Target, a bacterial manganese transport regulator: MECERVGMHKNYLEENYLENIYMLSLEKEKVKHKDIMEKMKRAKSVVTKAIHILVEKRYLTYGEDKIVRLTDEGLHIAEKVYQKHVYLKELLLKVGIDTDTAEKEACDIEHVLSDDSFEKIKNYIKK

Starting binder, a 65-residue minibinder: SIEELYEELRRLARLMKIYANYYKYYRKKPSPDGKVEAAEARARWREYRREYKRVLKEYRRALAQ

Co-folded model of the target and the binder:
Amino acid sequence: MECERVGMHKNYLEENYLENIYMLSLEKEKVKHKDIMEKMKRAKSVVTKAIHILVEKRYLTYGEDKIVRLTDEGLHIAEKVYQKHVYLKELLLKVGIDTDTAEKEACDIEHVLSDDSFEKIKNYIKK
Amino acid sequence: SIEELYEELRRLARLMKIYANYYKYYRKKPSPDGKVEAAEARARWREYRREYKRVLKEYRRALAQ
Repeated sequence: MECERVGMHKNYLEENYLENIYMLSLEKEKVKHKDIMEKMKRAKSVVTKAIHILVEKRYLTYGEDKIVRLTDEGLHIAEKVYQKHVYLKELLLKVGIDTDTAEKEACDIEHVLSDDSFEKIKNYIKK
Repeated sequence: SIEELYEELRRLARLMKIYANYYKYYRKKPSPDGKVEAAEARARWREYRREYKRVLKEYRRALAQ
């Protein structure tokens, strides 16, 4: 909801959900609607809409058992976003930014930066 | 590079973890759909485990120089 209000592209919102569900899936055998609400601090109706959109796009499954699962396609997207997050956060920490700020800013940057730009930045820094 | 190999090992470990969690859930379901899903999760886990072992050999070789 807030991402849509600030004019973010749907891909950014979808990536944010997929990444958070990915992180929950690393911690839990069962990812429930409630877990997503708590992790993302979003209203029930907002999370429900996001889940249904992502199921329609075949990035998630959400069946009678009420368990949210990533498909192979969803995992691919989530893993790429997560790799950007980890890299950017560690980079920000390395230059002296505090942990809370680094986490927040990595999260913001990972959705704005294209895959191509991210790879070029990584390659430049490796020099 | 050694850093790239390390990052790949971490990526593969995460994927193995997720499919292991899916397997644990689906193996408890008493339905034919649960059995199919458990088998698929185990197959994906085995694929990533094979790749993990391959990358680990490269990583260890790179560390030993």

The site ran from a helical face of the target, including Tyr22, Leu26, Leu75, Glu79 and Tyr82, to loops carrying Glu29, Lys30, Asp65, Ile67 and Arg69. The binder laid its first helix across both regions, while Arg44 on its second helix paired with target Asp72. Each mutant was made from the best design so far, called the template, and compared with it. All structures, and all gains or losses in binding, were computed rather than measured.

## Mutant 1: Arg14Leu/Lys29Gln

Arg14Leu/Lys29Gln was predicted to disfavor complex formation. In the binder's first helix, Arg14 had packed against target Tyr22, Leu26 and Tyr82, hydrogen-bonded to that Tyr22 and formed a salt bridge with Glu79. Binder Lys29, in a loop, had paired with target Asp65. The mutant had no reliable docked structure. Losing both positive charges may explain this, though their effects could not be separated.

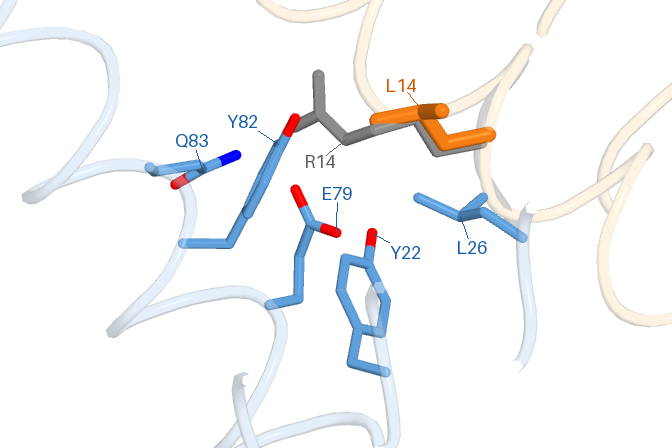
Arg14Leu on the template's pose near target Tyr22, Leu26, Glu79 and Tyr82, with the old side chain gray, the new one orange and target residues blue. In every panel, a dashed line is a polar contact in that particular model; the text goes by what most predictions agree on, which may be fewer bonds.

## Mutant 2: Asn21Val

The Asn21Val mutant's modelled grip on the target was looser than before. Binder Asn21 had hydrogen-bonded to the backbone of target Ser25 and rested against Glu29. Valine's side chain cannot make that bond, which may be why no dependable pose emerged.

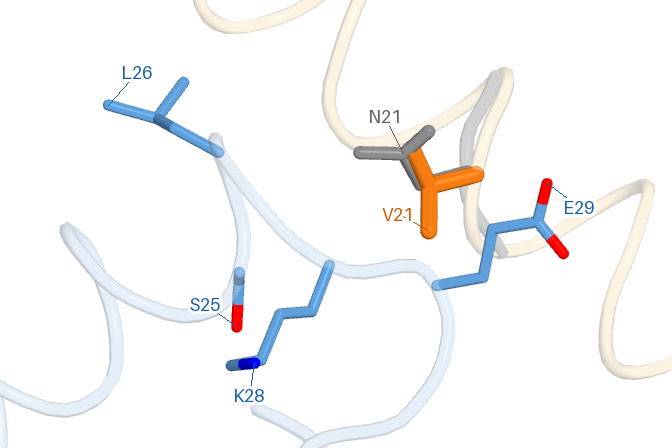
Asn21Val on the template's pose, with target Ser25, Leu26, Lys28 and Glu29.

## Mutant 3: Tyr25Glu

For the binder carrying Tyr25Glu, the predicted association was disfavored relative to the template. The tyrosine had lain against target Lys30 and Ile67 and hydrogen-bonded to Asp65. The mutant's placement was uncertain, but glutamate would offer less packing surface and bring a negative charge toward that aspartate.

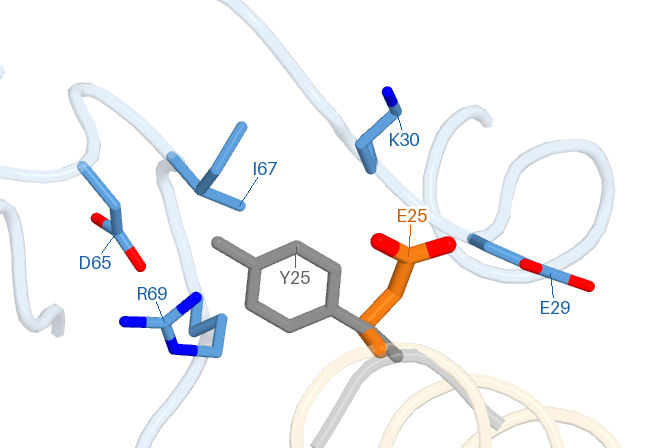
Tyr25Glu on the template's pose, with target Lys30, Asp65 and Ile67.

## Mutant 4: Lys24Asn/Arg44Lys

In silico, the Lys24Asn/Arg44Lys mutant's affinity declined. Binder Lys24 had touched target Glu29, and binder Arg44 had formed a salt bridge with target Asp72. Asparagine drops a favorable charge, while lysine keeps one but lacks arginine's reach and paired hydrogen bonds. With no trustworthy pose, either mutation could have been responsible.

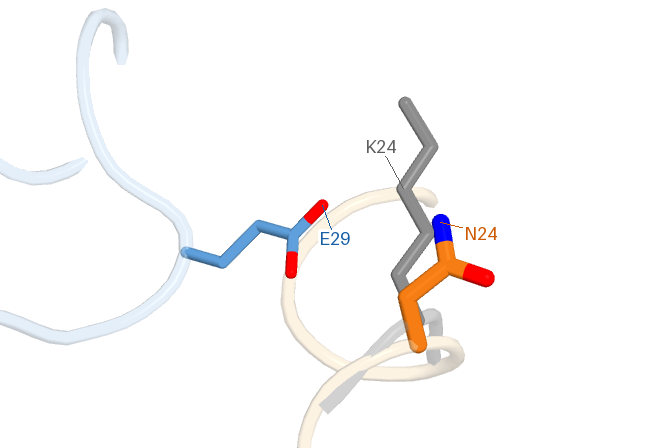
Lys24Asn on the template's pose, beside target Glu29.

## Mutant 5: Glu7Lys/Ile18Gln

For Glu7Lys/Ile18Gln, the predicted affinity fell. Binder Glu7 had only grazed target Tyr87 and Lys122, whereas binder Ile18 had nestled among target Tyr22, Ser25, Leu26 and Leu75. The mutant could not be docked convincingly. A polar amide in that largely hydrophobic patch was a plausible cause, but so was reversing a charge near Lys122.

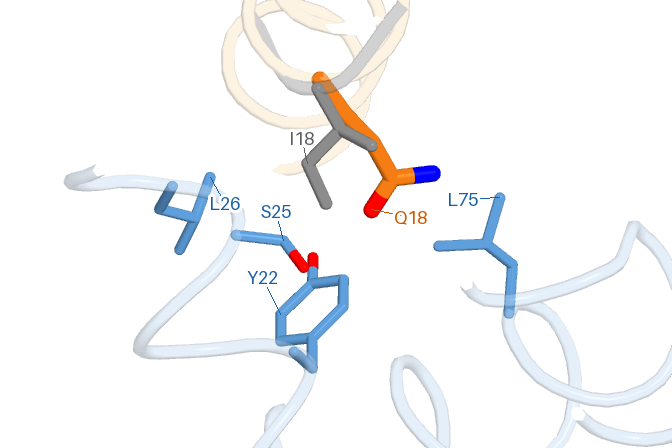
Ile18Gln on the template's pose, with target Tyr22, Ser25, Leu26 and Leu75.

## Mutant 6: Glu37Ile

Glu37Ile was predicted to favor complex formation strongly, and this mutant became the template. On the binder's second helix, the glutamate had made no lasting contact, whereas isoleucine packed against target Arg69. Binder Tyr26 exchanged its hydrogen bond to Arg69 for one to target Asp65, and binder Lys28 lost its salt bridge to target Glu29. The added nonpolar packing on Arg69, together with the new bond, apparently outweighed those losses.

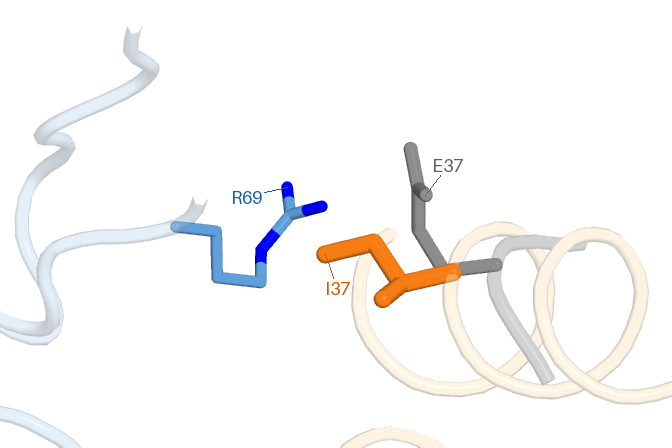
Glu37Ile beside target Arg69.

## Mutant 7: Leu15His

The Leu15His mutant's computed grip was about as tight as before, so the template was kept. Leucine, on the binder's first helix, had touched target Glu79, and histidine touched both Glu79 and Leu75. Binder Arg44 also gained packing against target Asp72. These extra contacts brought no evident advantage.

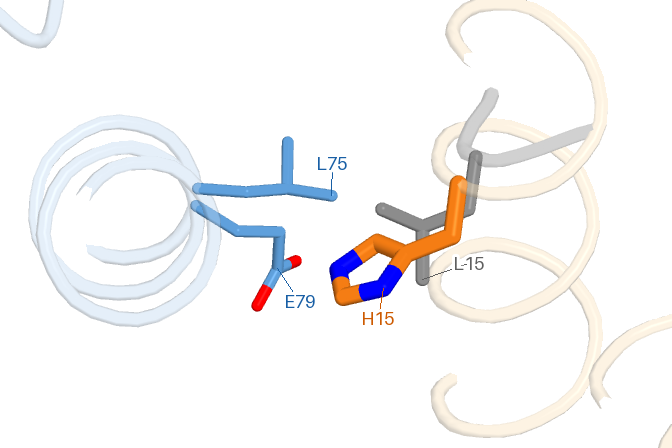
Leu15His with target Leu75 and Glu79.

## Mutant 8: Lys24Tyr

For the binder carrying Lys24Tyr, the modelled association was strongly disfavored. Lysine had contacted only target Glu29, while tyrosine spread across Glu29, Lys30 and Ile67, and the binder adopted a different pose. The ring may have intruded on the surface used by binder Tyr25. Like asparagine earlier, it also removed a positive charge beside Glu29.

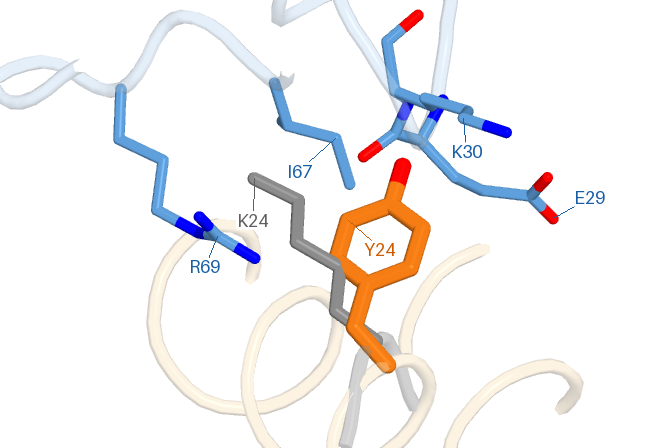
Lys24Tyr with target Glu29, Lys30 and Ile67, the old binder laid onto the new pose.

## Mutant 9: Val36Arg

In silico, Val36Arg improved affinity, and the mutation was carried forward alongside Glu37Ile. Neither valine nor arginine at this position in the binder's second helix touched the target consistently, so the contacts did not explain the gain. Arginine's greater helix propensity was one possible contribution.

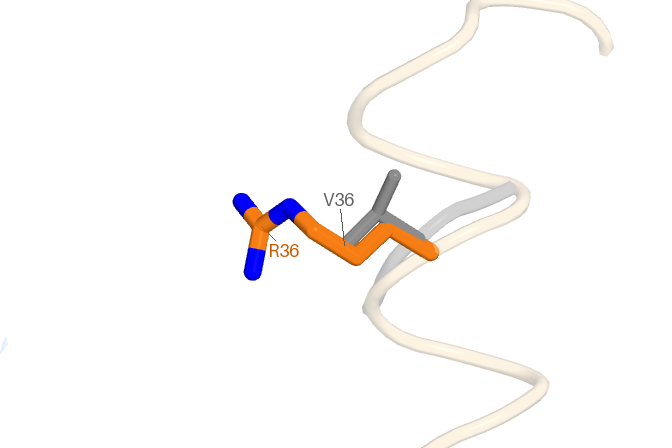
Val36Arg, with no target residue close enough to be drawn.

## Mutant 10: Arg14Trp

For Arg14Trp, the predicted affinity dropped sharply, and no credible pose was found. Tryptophan could not replace the binder arginine's salt bridge to target Glu79, and its rigid ring may have fitted poorly among target Tyr22, Leu26 and Tyr82. Together with the earlier leucine mutant, this suggested that hydrophobic packing alone was insufficient here.

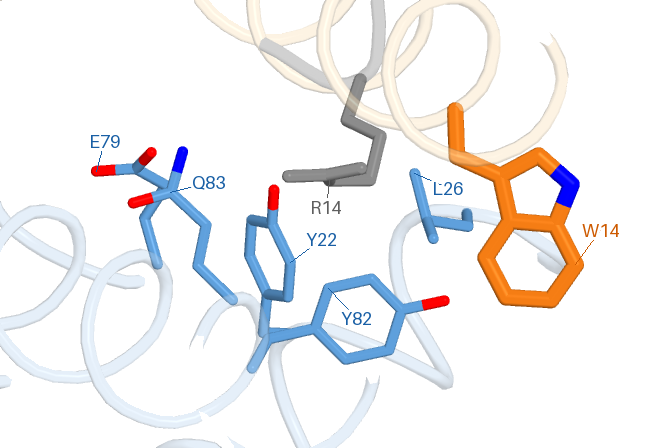
Arg14Trp with target Tyr22, Leu26, Glu79 and Tyr82.

## Mutant 11: Glu7Tyr/Ile18Leu

Glu7Tyr/Ile18Leu was computed to disfavor complex formation heavily. Binder position 7 held no steady contact before or after. Leucine at 18 retained target Tyr22, Ser25 and Leu26 but lost Leu75, and the pose changed. The patch may be sensitive to side-chain branching, although a contribution from the new tyrosine could not be excluded.

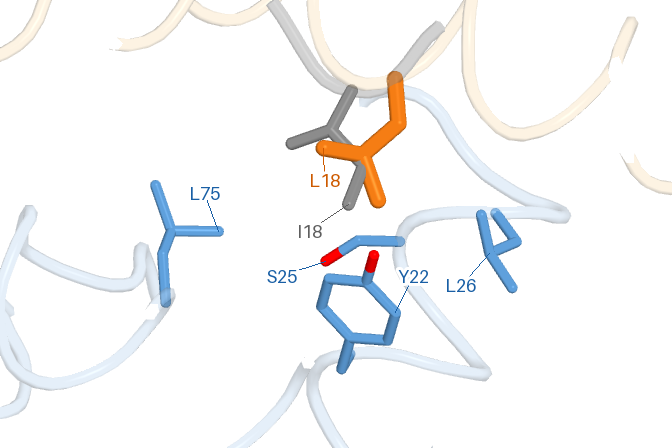
Ile18Leu with target Tyr22, Ser25, Leu26 and Leu75.

## Mutant 12: Leu15His

When Leu15His was repeated on the template containing Arg36, its modelled grip was much looser than that template's. Binder Leu15 had only brushed target Leu75. Histidine now hydrogen-bonded to target Tyr22 and packed against it and Tyr82, while binder Ile18 lost its contact with Leu75. This arrangement may have disturbed the central packing. The contacts did not show why histidine settled so differently on two nearly identical templates.

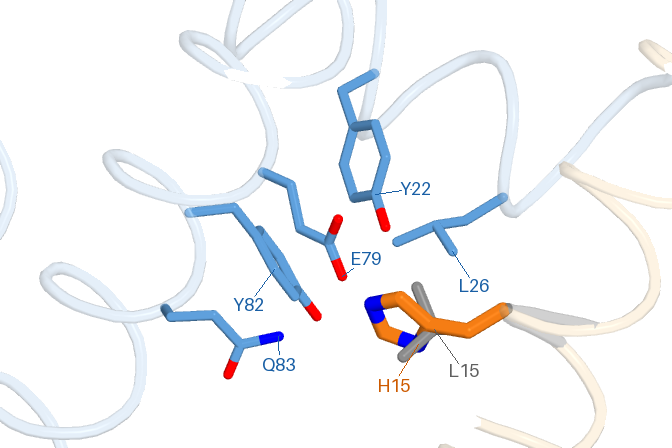
Leu15His with target Tyr22, Glu79 and Tyr82, the old binder laid onto the new pose.

## Mutant 13: Arg44Trp

For the binder carrying Arg44Trp, the predicted association was far less favorable than the template's. Tryptophan lay against target Asp72 but could not preserve the salt bridge. Binder Tyr48 gained a hydrogen bond to Asp72, and binder Asn21 lost contact with target Lys28. The neutral bond seemed a poor substitute for arginine's charged pairing.

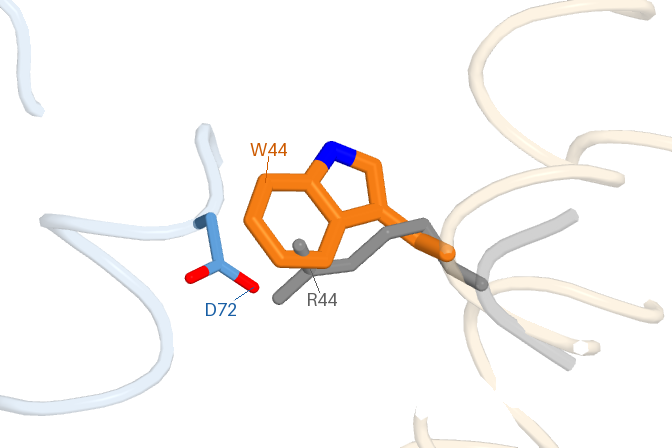
Arg44Trp beside target Asp72.

## Mutant 14: Tyr19Asn/Asn21Asp

In silico, the Tyr19Asn/Asn21Asp mutant's affinity declined steeply, with no reliable pose. Binder Tyr19 had hydrogen-bonded to target Asp72 and packed on Leu75, a span probably too long for asparagine. Binder Asn21 had bonded to the backbone of target Ser25 and Leu26 and touched Lys28 and Glu29. Aspartate cannot donate to backbone carbonyls and could repel Glu29. Either mutation might have accounted for the decline.

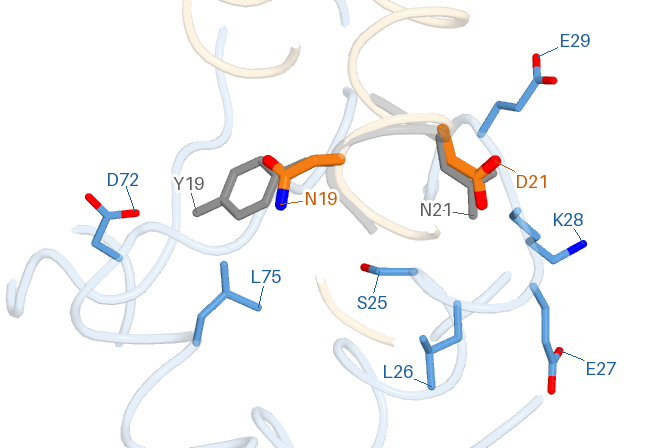
Tyr19Asn/Asn21Asp on the template's pose, with target Ser25, Leu26, Glu29, Asp72 and Leu75.

## Mutant 15: Glu4Asp/Ile18Val

For Glu4Asp/Ile18Val, the predicted affinity improved, and both mutations joined the template. Binder Glu4 had paired with target Lys126 in the starting design but no longer did so steadily, and aspartate restored that salt bridge. Valine, smaller than isoleucine but likewise beta-branched, kept the packing against target Tyr22, Ser25, Leu26 and Leu75. Neither mutation was tested alone, so the gain belonged to the pair.

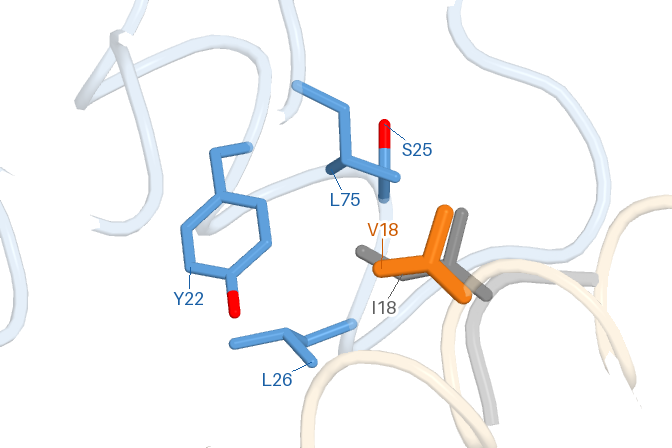
Ile18Val with target Tyr22, Ser25, Leu26 and Leu75.

## Mutant 16: Lys28Ala

Lys28Ala likely left complex formation essentially unaffected, according to the prediction, and was not adopted. Binder Lys28 had been only marginally in touch with target Glu29, and alanine made no persistent contact. With the salt bridge gone since Glu37Ile, there was probably little left to lose.

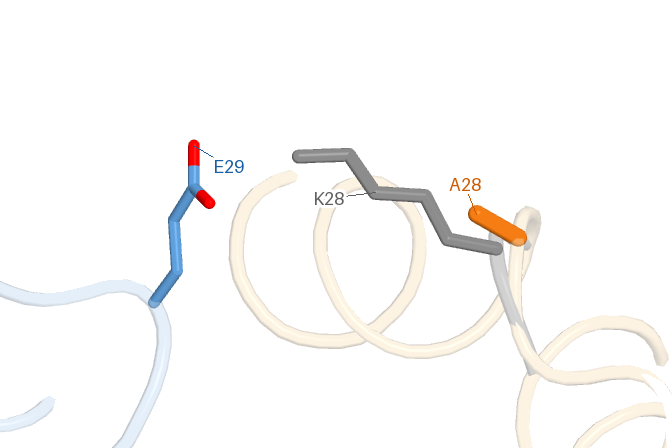
Lys28Ala near target Glu29.

## The resulting design and its target

The best design carried Glu4Asp/Ile18Val/Val36Arg/Glu37Ile. It was predicted to bind far better than the starting binder, with a confidently modelled interface.

Final binder: SIEDLYEELRRLARLMKVYANYYKYYRKKPSPDGKRIAAEARARWREYRREYKRVLKEYRRALAQ

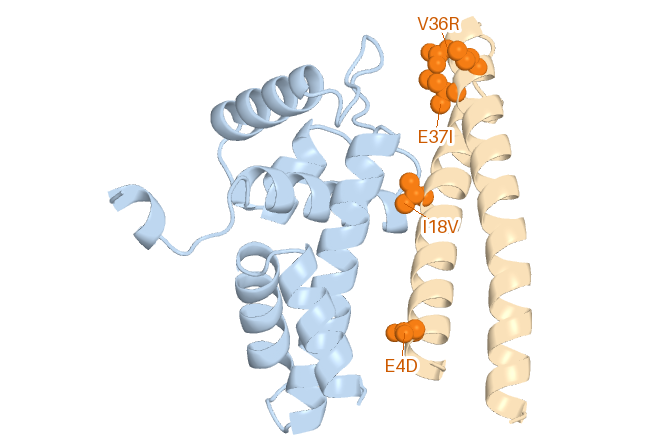
The whole final complex, with the target pale blue, the binder pale orange and the side chains that differ from the start as orange spheres.

On the target's helical face, the predictions favored a compact, beta-branched hydrophobic residue at binder position 18, set among target Tyr22, Ser25, Leu26 and Leu75, although every mutation there came with a second one. Around it they favored arginine at 14 for target Glu79, and arginine at 44 and tyrosine at 19 for target Asp72. Toward the ends of the binder's first helix and the target's chain, the final model paired binder Asp4, Glu7 and Arg10 with target Lys126, Lys122 and Glu90, respectively.

Near the target's loops, the predictions favored an amide at binder position 21 for backbone hydrogen bonds, lysine at 24 beside target Glu29, and tyrosine at 25 over target Lys30 and Ile67. Binder Tyr22 and Tyr26 packed against target Arg69, and adding isoleucine there from position 37 gave the one large gain. Arginine at 36 helped without a direct contact, while the lysine at 28 appeared dispensable.

The predictions argued against bulky aromatics at binder positions 14, 24 and 44, valine at 21, glutamate at 25 and, depending on the template, histidine at 15. Extra contacts counted for little when they came with a lost salt bridge, disturbed central packing or a changed pose.